Side-chain changes in an antibody Fv modelled against a HicB family protein

The target was a putative RNase H-like HicB family nuclease from Rikenellaceae, possibly a single domain of it.

Target sequence: MKDLTFKIVVKQIEEGLFMAVAPSLEDCYVEASTEKEAIEQIQEMIGNTIREMVVNNEKIVDDSKAAIYNLTIEFGDTPSA

Starting Fv: VH: QVQLKESGPGLVAPSQSLSITCTVSGLSETYPSDNWVRQPPGKGLEWLGMINYLDMKSYNSTLKSRLSISKDNSKSQIFLKMNSLQTIDDARYYCVRTLPKGRKGNYWGQGTLVTVSA VL: QAVVTQESALTTSPGETVTLTCRSSTGAVTTYSHANWVQEKPDHLFTGLIGATSNRLPGVPARFSGSLIGDKAALTITGAQTEDEAIYFCALFYNQKWVFGGGTKLTVL

Backbone model:
Amino acid sequence: MKDLTFKIVVKQIEEGLFMAVAPSLEDCYVEASTEKEAIEQIQEMIGNTIREMVVNNEKIVDDSKAAIYNLTIEFGDTPSA
Amino acid sequence: QVQLKESGPGLVAPSQSLSITCTVSGLSETYPSDNWVRQPPGKGLEWLGMINYLDMKSYNSTLKSRLSISKDNSKSQIFLKMNSLQTIDDARYYCVRTLPKGRKGNYWGQGTLVTVSA
Amino acid sequence: QAVVTQESALTTSPGETVTLTCRSSTGAVTTYSHANWVQEKPDHLFTGLIGATSNRLPGVPARFSGSLIGDKAALTITGAQTEDEAIYFCALFYNQKWVFGGGTKLTVL
Repeated sequence: MKDLTFKIVVKQIEEGLFMAVAPSLEDCYVEASTEKEAIEQIQEMIGNTIREMVVNNEKIVDDSKAAIYNLTIEFGDTPSA
Repeated sequence: QVQLKESGPGLVAPSQSLSITCTVSGLSETYPSDNWVRQPPGKGLEWLGMINYLDMKSYNSTLKSRLSISKDNSKSQIFLKMNSLQTIDDARYYCVRTLPKGRKGNYWGQGTLVTVSA
Repeated sequence: QAVVTQESALTTSPGETVTLTCRSSTGAVTTYSHANWVQEKPDHLFTGLIGATSNRLPGVPARFSGSLIGDKAALTITGAQTEDEAIYFCALFYNQKWVFGGGTKLTVL
């Protein structure tokens, strides 16, 4: 049995609010008060999601072959909300 | 003060779909999560699911295949759709707003009664 | 599946301190369980009391407090009043899902 690798995105929404997402897994996210806590909780959430997928005989395709790119899009002035 | 009000159909025929709208008014925190909860007659509370400020969702595992939650931020509305209703789904349905940062608040609507009639 | 357990009923008297508890079948309740407390009064009126284990919501009387006691979440009413007669539910948050307890019927005599 080989280890599985998933890429995560961690986003600071505001001071004291972080969200972590595993984009390759449906609805696999957590919200936490610190970046460290978000990373710890998303690890558990990924594990729980994978275990549920195994029980349901769902195919698991991890992120070991995924690449991440940063794209910057020039956009006109953004109005204040 | 945040206020939530549910609007639903009252009666639903067996095997049909339920649609309920929650309208939110008043001053609100940023980044809330909105939940649907039901209470069958004479029983306790059952959490159905939630949707957060980025449209990420979570559902009660036993009901997931029948549920869909969505929202329209421009109208301050949250929607519940539930398929294949049966009499076991008779309940008062509530929307509940929870606040971020450790889930530090919960604000309840008055609920709307849904009855599945034969 | 997680099961959240509360006392089914408790009786107290005006002026007394009473503590309601909320236990999880999956292990100790911690601050990561994000315990929330809600009060149900007739007819079907639900009012949030406590979030994030101990955060009292605006407008909730100071006699209501939330805490962790041992492995459980707790709601304490210090100086109970007759108007506090109600059903109290706790909810715990795990794996991005809420689980409600069965509710505690509090009688104030």

Every structure and binding effect here was computed, not measured. Numbering runs sequentially along each chain. H: and L: mark the binder's heavy and light chains, and unprefixed residues belong to the target.

The starting design lay across target strands and an adjoining helix. On the strands, H:Y31 and H:P100 covered L17, H:L54 and H:M56 met M19, and H:Y53 lay against I13 and E31. H:K101 and H:R103 formed salt bridges with E14 and E31. Along the helix, L:Y32 met E37, L:Y94 E44 and L:N95 N48, while L:Q96 reached Y29, V30 and M45. Each mutant was compared with the parent, the best design up to then.

H:Y53V, in CDR-H2, was expected to hurt. The tyrosine had touched I13 and hydrogen-bonded to E31, whereas valine kept no lasting contact, probably being too short. H:N52 picked up a bond to E31, but L:Y94 lost its bond to E44.

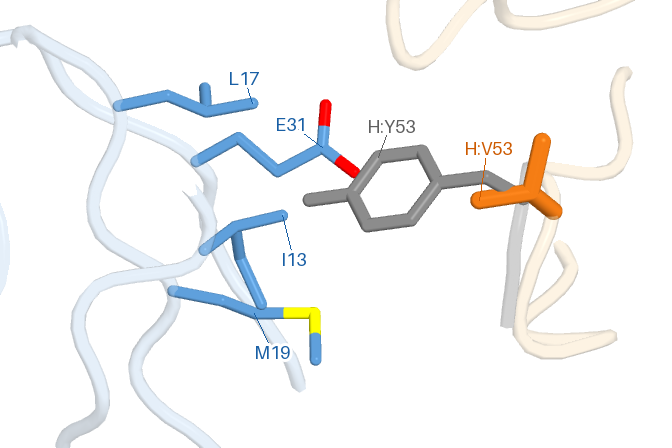
H:Y53V near I13, L17, M19 and E31, with the old side chain gray, the new one orange and target residues blue. Dashes in these pictures mark polar contacts in a single prediction; the discussion ignores those that don't recur across predictions.

H:Y31F+H:Y53V was disfavored by the calculation. In CDR-H1, phenylalanine kept the tyrosine's contacts with I13 and L17 but not E14, and valine again fell short. The H:K101 and H:R103 salt bridges disappeared, though H:K104 paired with E14. The valine alone could account for the decline.

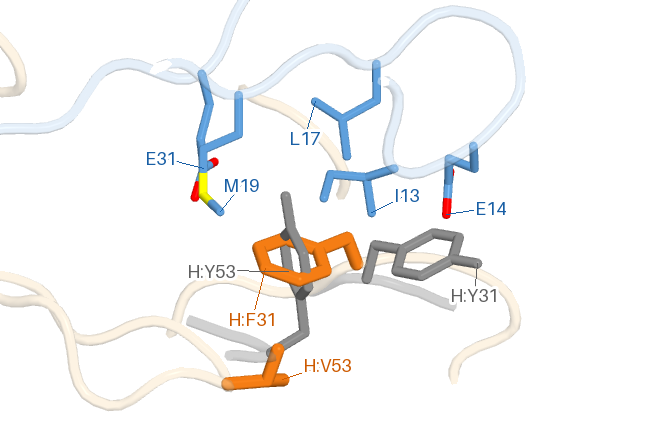
H:Y31F+H:Y53V with I13, E14, L17, M19 and E31.

For H:Y31L, the predicted effect was neutral. Leucine met I13, E14 and L17 just as tyrosine had, suggesting that an aromatic ring was unnecessary there.

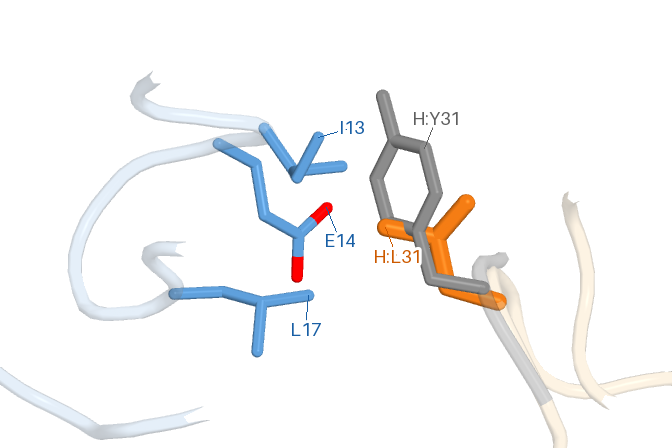
H:Y31L beside I13, E14 and L17.

H:Y31N was likewise expected to make little difference. Asparagine gave up I13 but stayed against L17 and hydrogen-bonded to E14. This mixed patch seemed to accept polar and nonpolar partners alike.

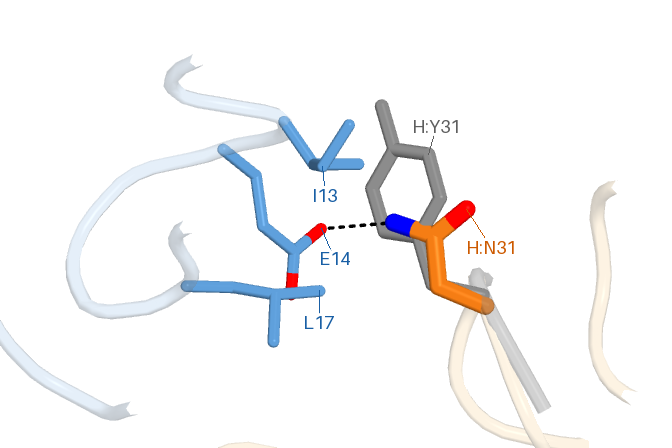
H:Y31N beside I13, E14 and L17.

H:N52D+L:Y94L had a strongly negative predicted effect. The mutant could not be placed reliably, so its contacts were unknown. H:N52 had lain at the edge of M19, Y29 and E31, where aspartate might be repelled by the glutamate, and leucine in CDR-L3 could not make the tyrosine's hydrogen bond to E44.

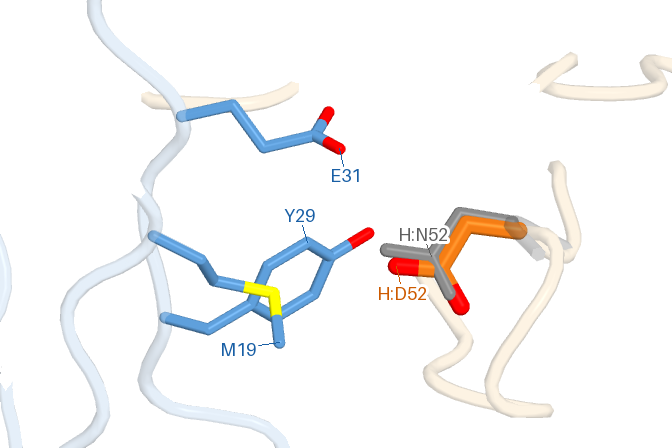
H:N52D, laid onto the parent's pose, with M19, Y29 and E31.

H:L54W+H:M56L was neither favored nor disfavored. Tryptophan kept M19 and added I13. Leucine kept M19 and Y29, lost V21 and gained a backbone hydrogen bond to Y29. Meanwhile H:Y53 lost its contacts, so gains and losses may have cancelled.

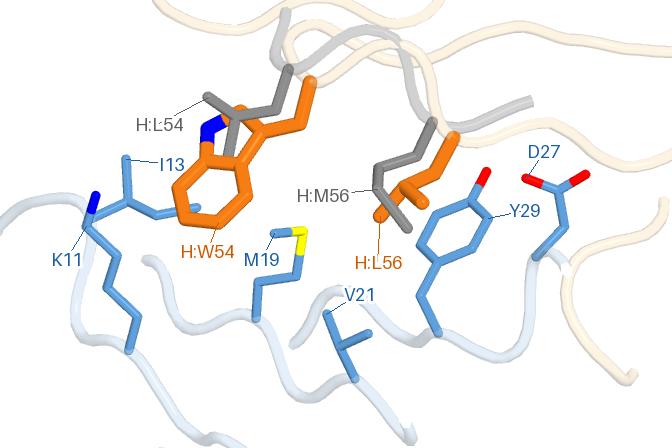
H:L54W+H:M56L around I13, M19, V21 and Y29.

H:R103W+L:N95L was strongly favored by the calculation and became the parent. In CDR-H3, tryptophan stayed against E31 without arginine's salt bridge. In CDR-L3, leucine traded asparagine's contact with N48 for Q41 and E44, whose methylene groups can suit a nonpolar neighbor. L:Q96 gained a hydrogen bond to E31, while H:Y53 let go of that residue. Neither change was tested alone, so the credit belonged to the pair.

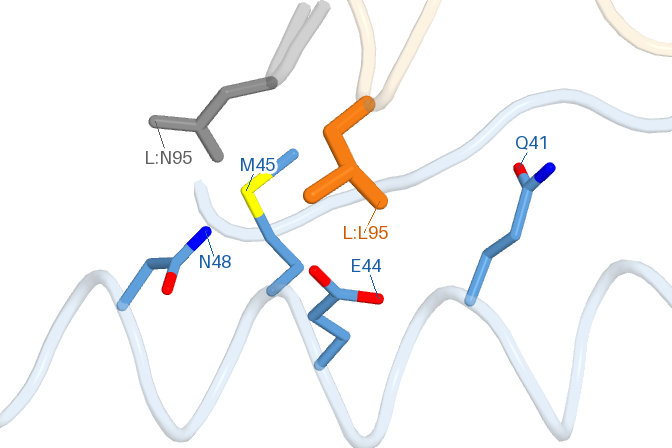
L:N95L with Q41, E44, M45 and N48.

H:N52D+H:S58V was expected to hurt badly. Valine leaned on Y29, which serine had only grazed, but aspartate put a negative charge close to E31. Backbone hydrogen bonds from H:M56 to Y29 and H:K57 to D27 also went. Repulsion was a plausible cause, consistent with the earlier H:N52D mutant.

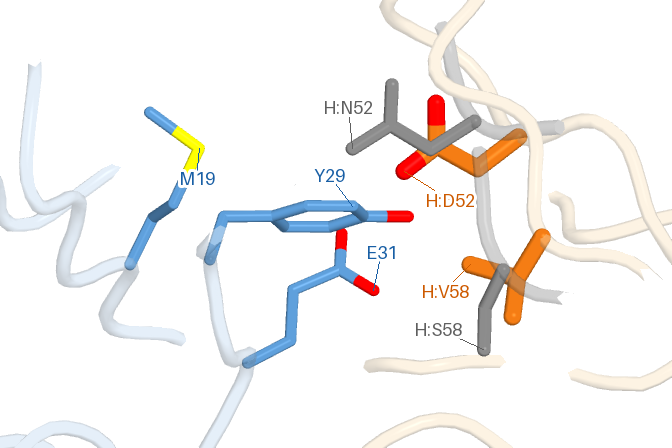
H:N52D+H:S58V near M19, Y29 and E31.

The calculation was indifferent to H:K57Y, and the lysine stayed. Its backbone bond to D27 gave way to glancing contact with D27 and Y29. New bonds from H:N52 and H:Y53 to E31 may have offset this and the lost salt bridges from H:K64 to E52 and H:K101 to E14.

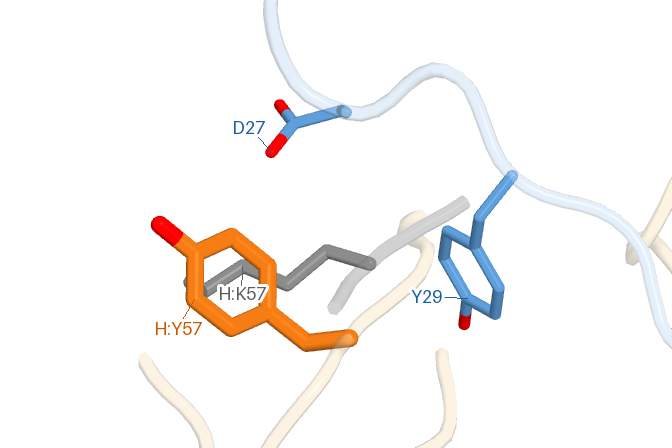
H:K57Y beside D27 and Y29.

The predicted effect of H:K57D+L:Q96N was negative. Aspartate's backbone bonded to Y29 instead of D27. The shorter asparagine still touched Y29 and V30 and bonded to the target backbone, but missed M45 and glutamine's bond to the E31 side chain. Lost reach may have mattered, as may the added acid near D27.

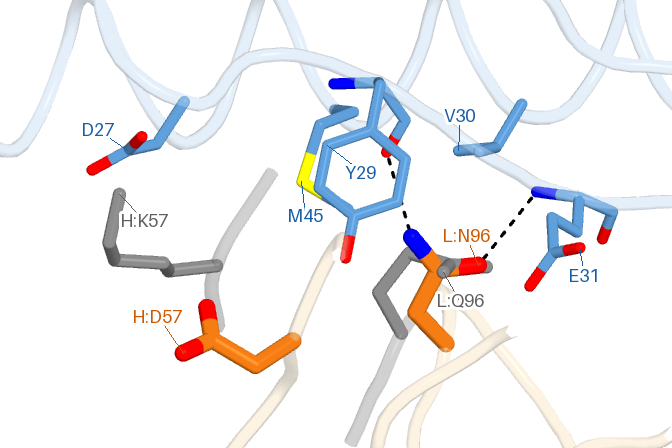
H:K57D+L:Q96N with D27, Y29, V30, E31 and M45.

L:Y94M was disfavored by the calculation. Tyrosine had rested against E44 and hydrogen-bonded to it, while methionine held no persistent contact. With no other change involved, this pointed to the value of the ring, its hydroxyl or both.

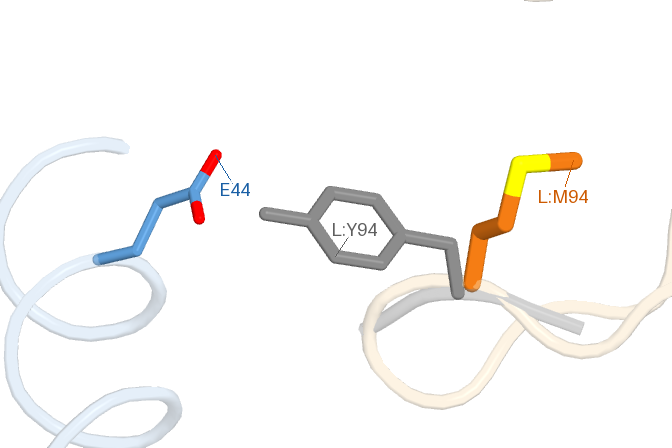
L:Y94M next to E44.

L:Y32F+L:Q96H was expected to hurt severely. In CDR-L1, phenylalanine left E37 and only brushed Q41. Histidine kept Y29 and M45 but lost V30 and glutamine's bonds to the backbone and side chain of E31. Perhaps its ring could not reproduce the amide's geometry, though the missing tyrosine hydroxyl may also have counted.

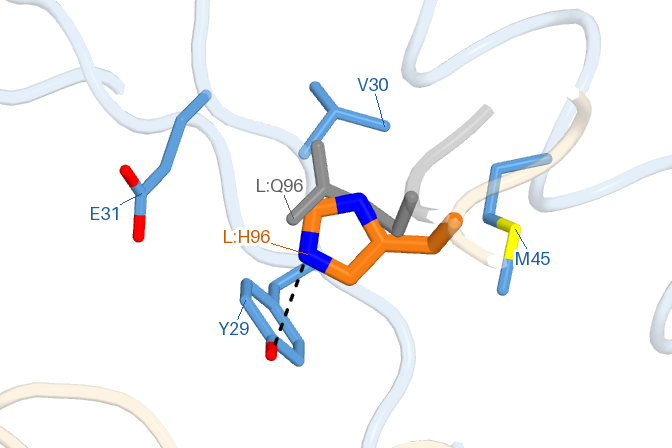
L:Q96H among Y29, V30, E31 and M45.

For H:G102R+L:L95G, the predicted effect was sharply negative. Arginine in CDR-H3 merely skimmed S33, as glycine had. Removing the leucine side chain gave up Q41 and E44 for a faint touch on M45, and L:Y94 also came off E44. The leucine may have supported this whole helix contact, although the arginine could have contributed to the decline.

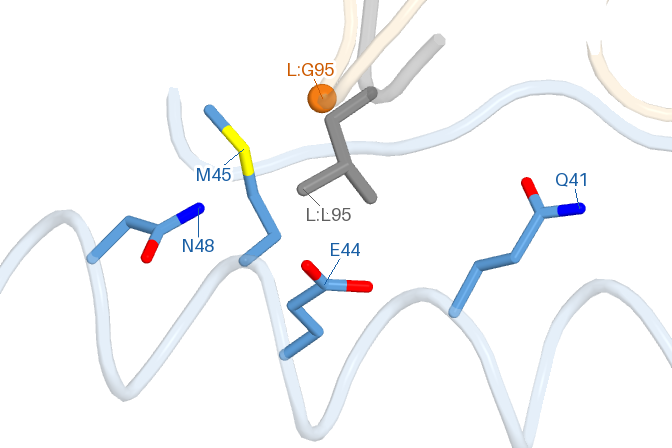
L:L95G with Q41, E44, M45 and N48.

H:N52W+H:M56I was heavily disfavored, and the model found no trustworthy placement. Tryptophan may have been too bulky beside M19, Y29 and E31, or branched isoleucine may have fitted poorly where methionine had spanned M19, V21 and Y29.

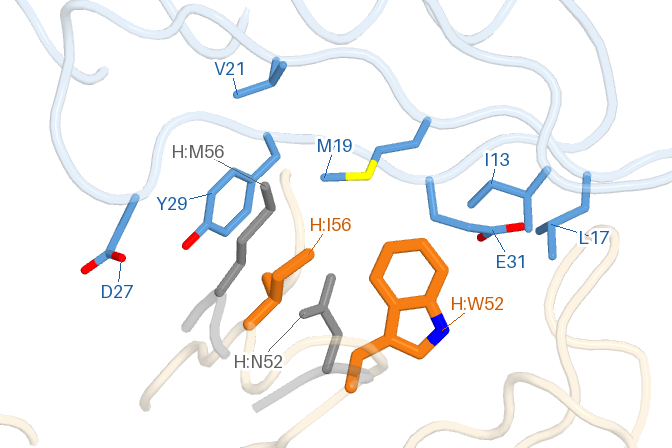
H:N52W+H:M56I around M19, V21, Y29 and E31.

H:S33H, in CDR-H1, was expected to help and was carried forward. Serine had scarcely reached E31, whereas histidine lay against it and hydrogen-bonded to it, probably thanks to its longer reach. H:Y53 also regained E31 and touched L17. The mutant was favored despite losing the H:M56 contact with V21 and the parent's backbone bonds from H:M56 and H:K57.

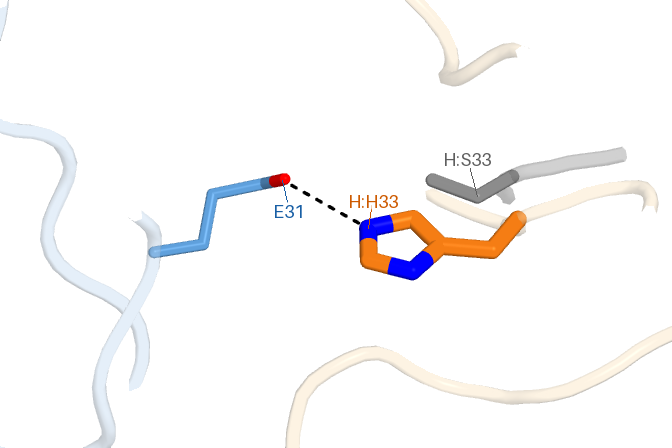
H:S33H next to E31.

The best design overall carried H:S33H+H:R103W+L:N95L. It had a confidently modelled interface and was strongly favored over the start.

Final Fv: VH: QVQLKESGPGLVAPSQSLSITCTVSGLSETYPHDNWVRQPPGKGLEWLGMINYLDMKSYNSTLKSRLSISKDNSKSQIFLKMNSLQTIDDARYYCVRTLPKGWKGNYWGQGTLVTVSA VL: QAVVTQESALTTSPGETVTLTCRSSTGAVTTYSHANWVQEKPDHLFTGLIGATSNRLPGVPARFSGSLIGDKAALTITGAQTEDEAIYFCALFYLQKWVFGGGTKLTVL

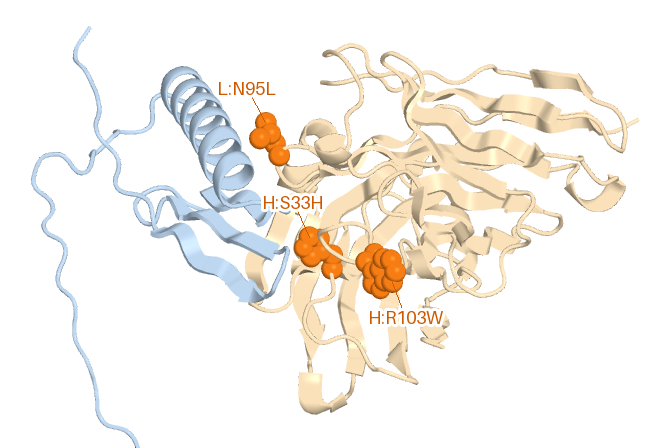
The final complex, with the target pale blue, the binder pale orange and side chains differing from the start as orange spheres.

On this target, the predictions favored surrounding E31 with hydrogen-bonding side chains: histidine at H:33, asparagine at H:52, tyrosine at H:53 and glutamine at L:96, which also reached Y29, V30 and M45. The strand patch of I13, L17 and M19 suited the H:Y53 ring and nonpolar residues at H:54 and H:56, while H:31 was tolerant. The helix suited tyrosine at L:94 and leucine at L:95 against Q41 and E44, with L:Y32 at E37. Leucine at L:95 was favored together with tryptophan at H:103, though the latter was not among the final contacts.

The predictions argued against valine at H:53 and methionine at L:94. With less certainty, since these came in pairs, they also argued against an acidic or very bulky residue at H:52, glycine at L:95, and asparagine or histidine at L:96.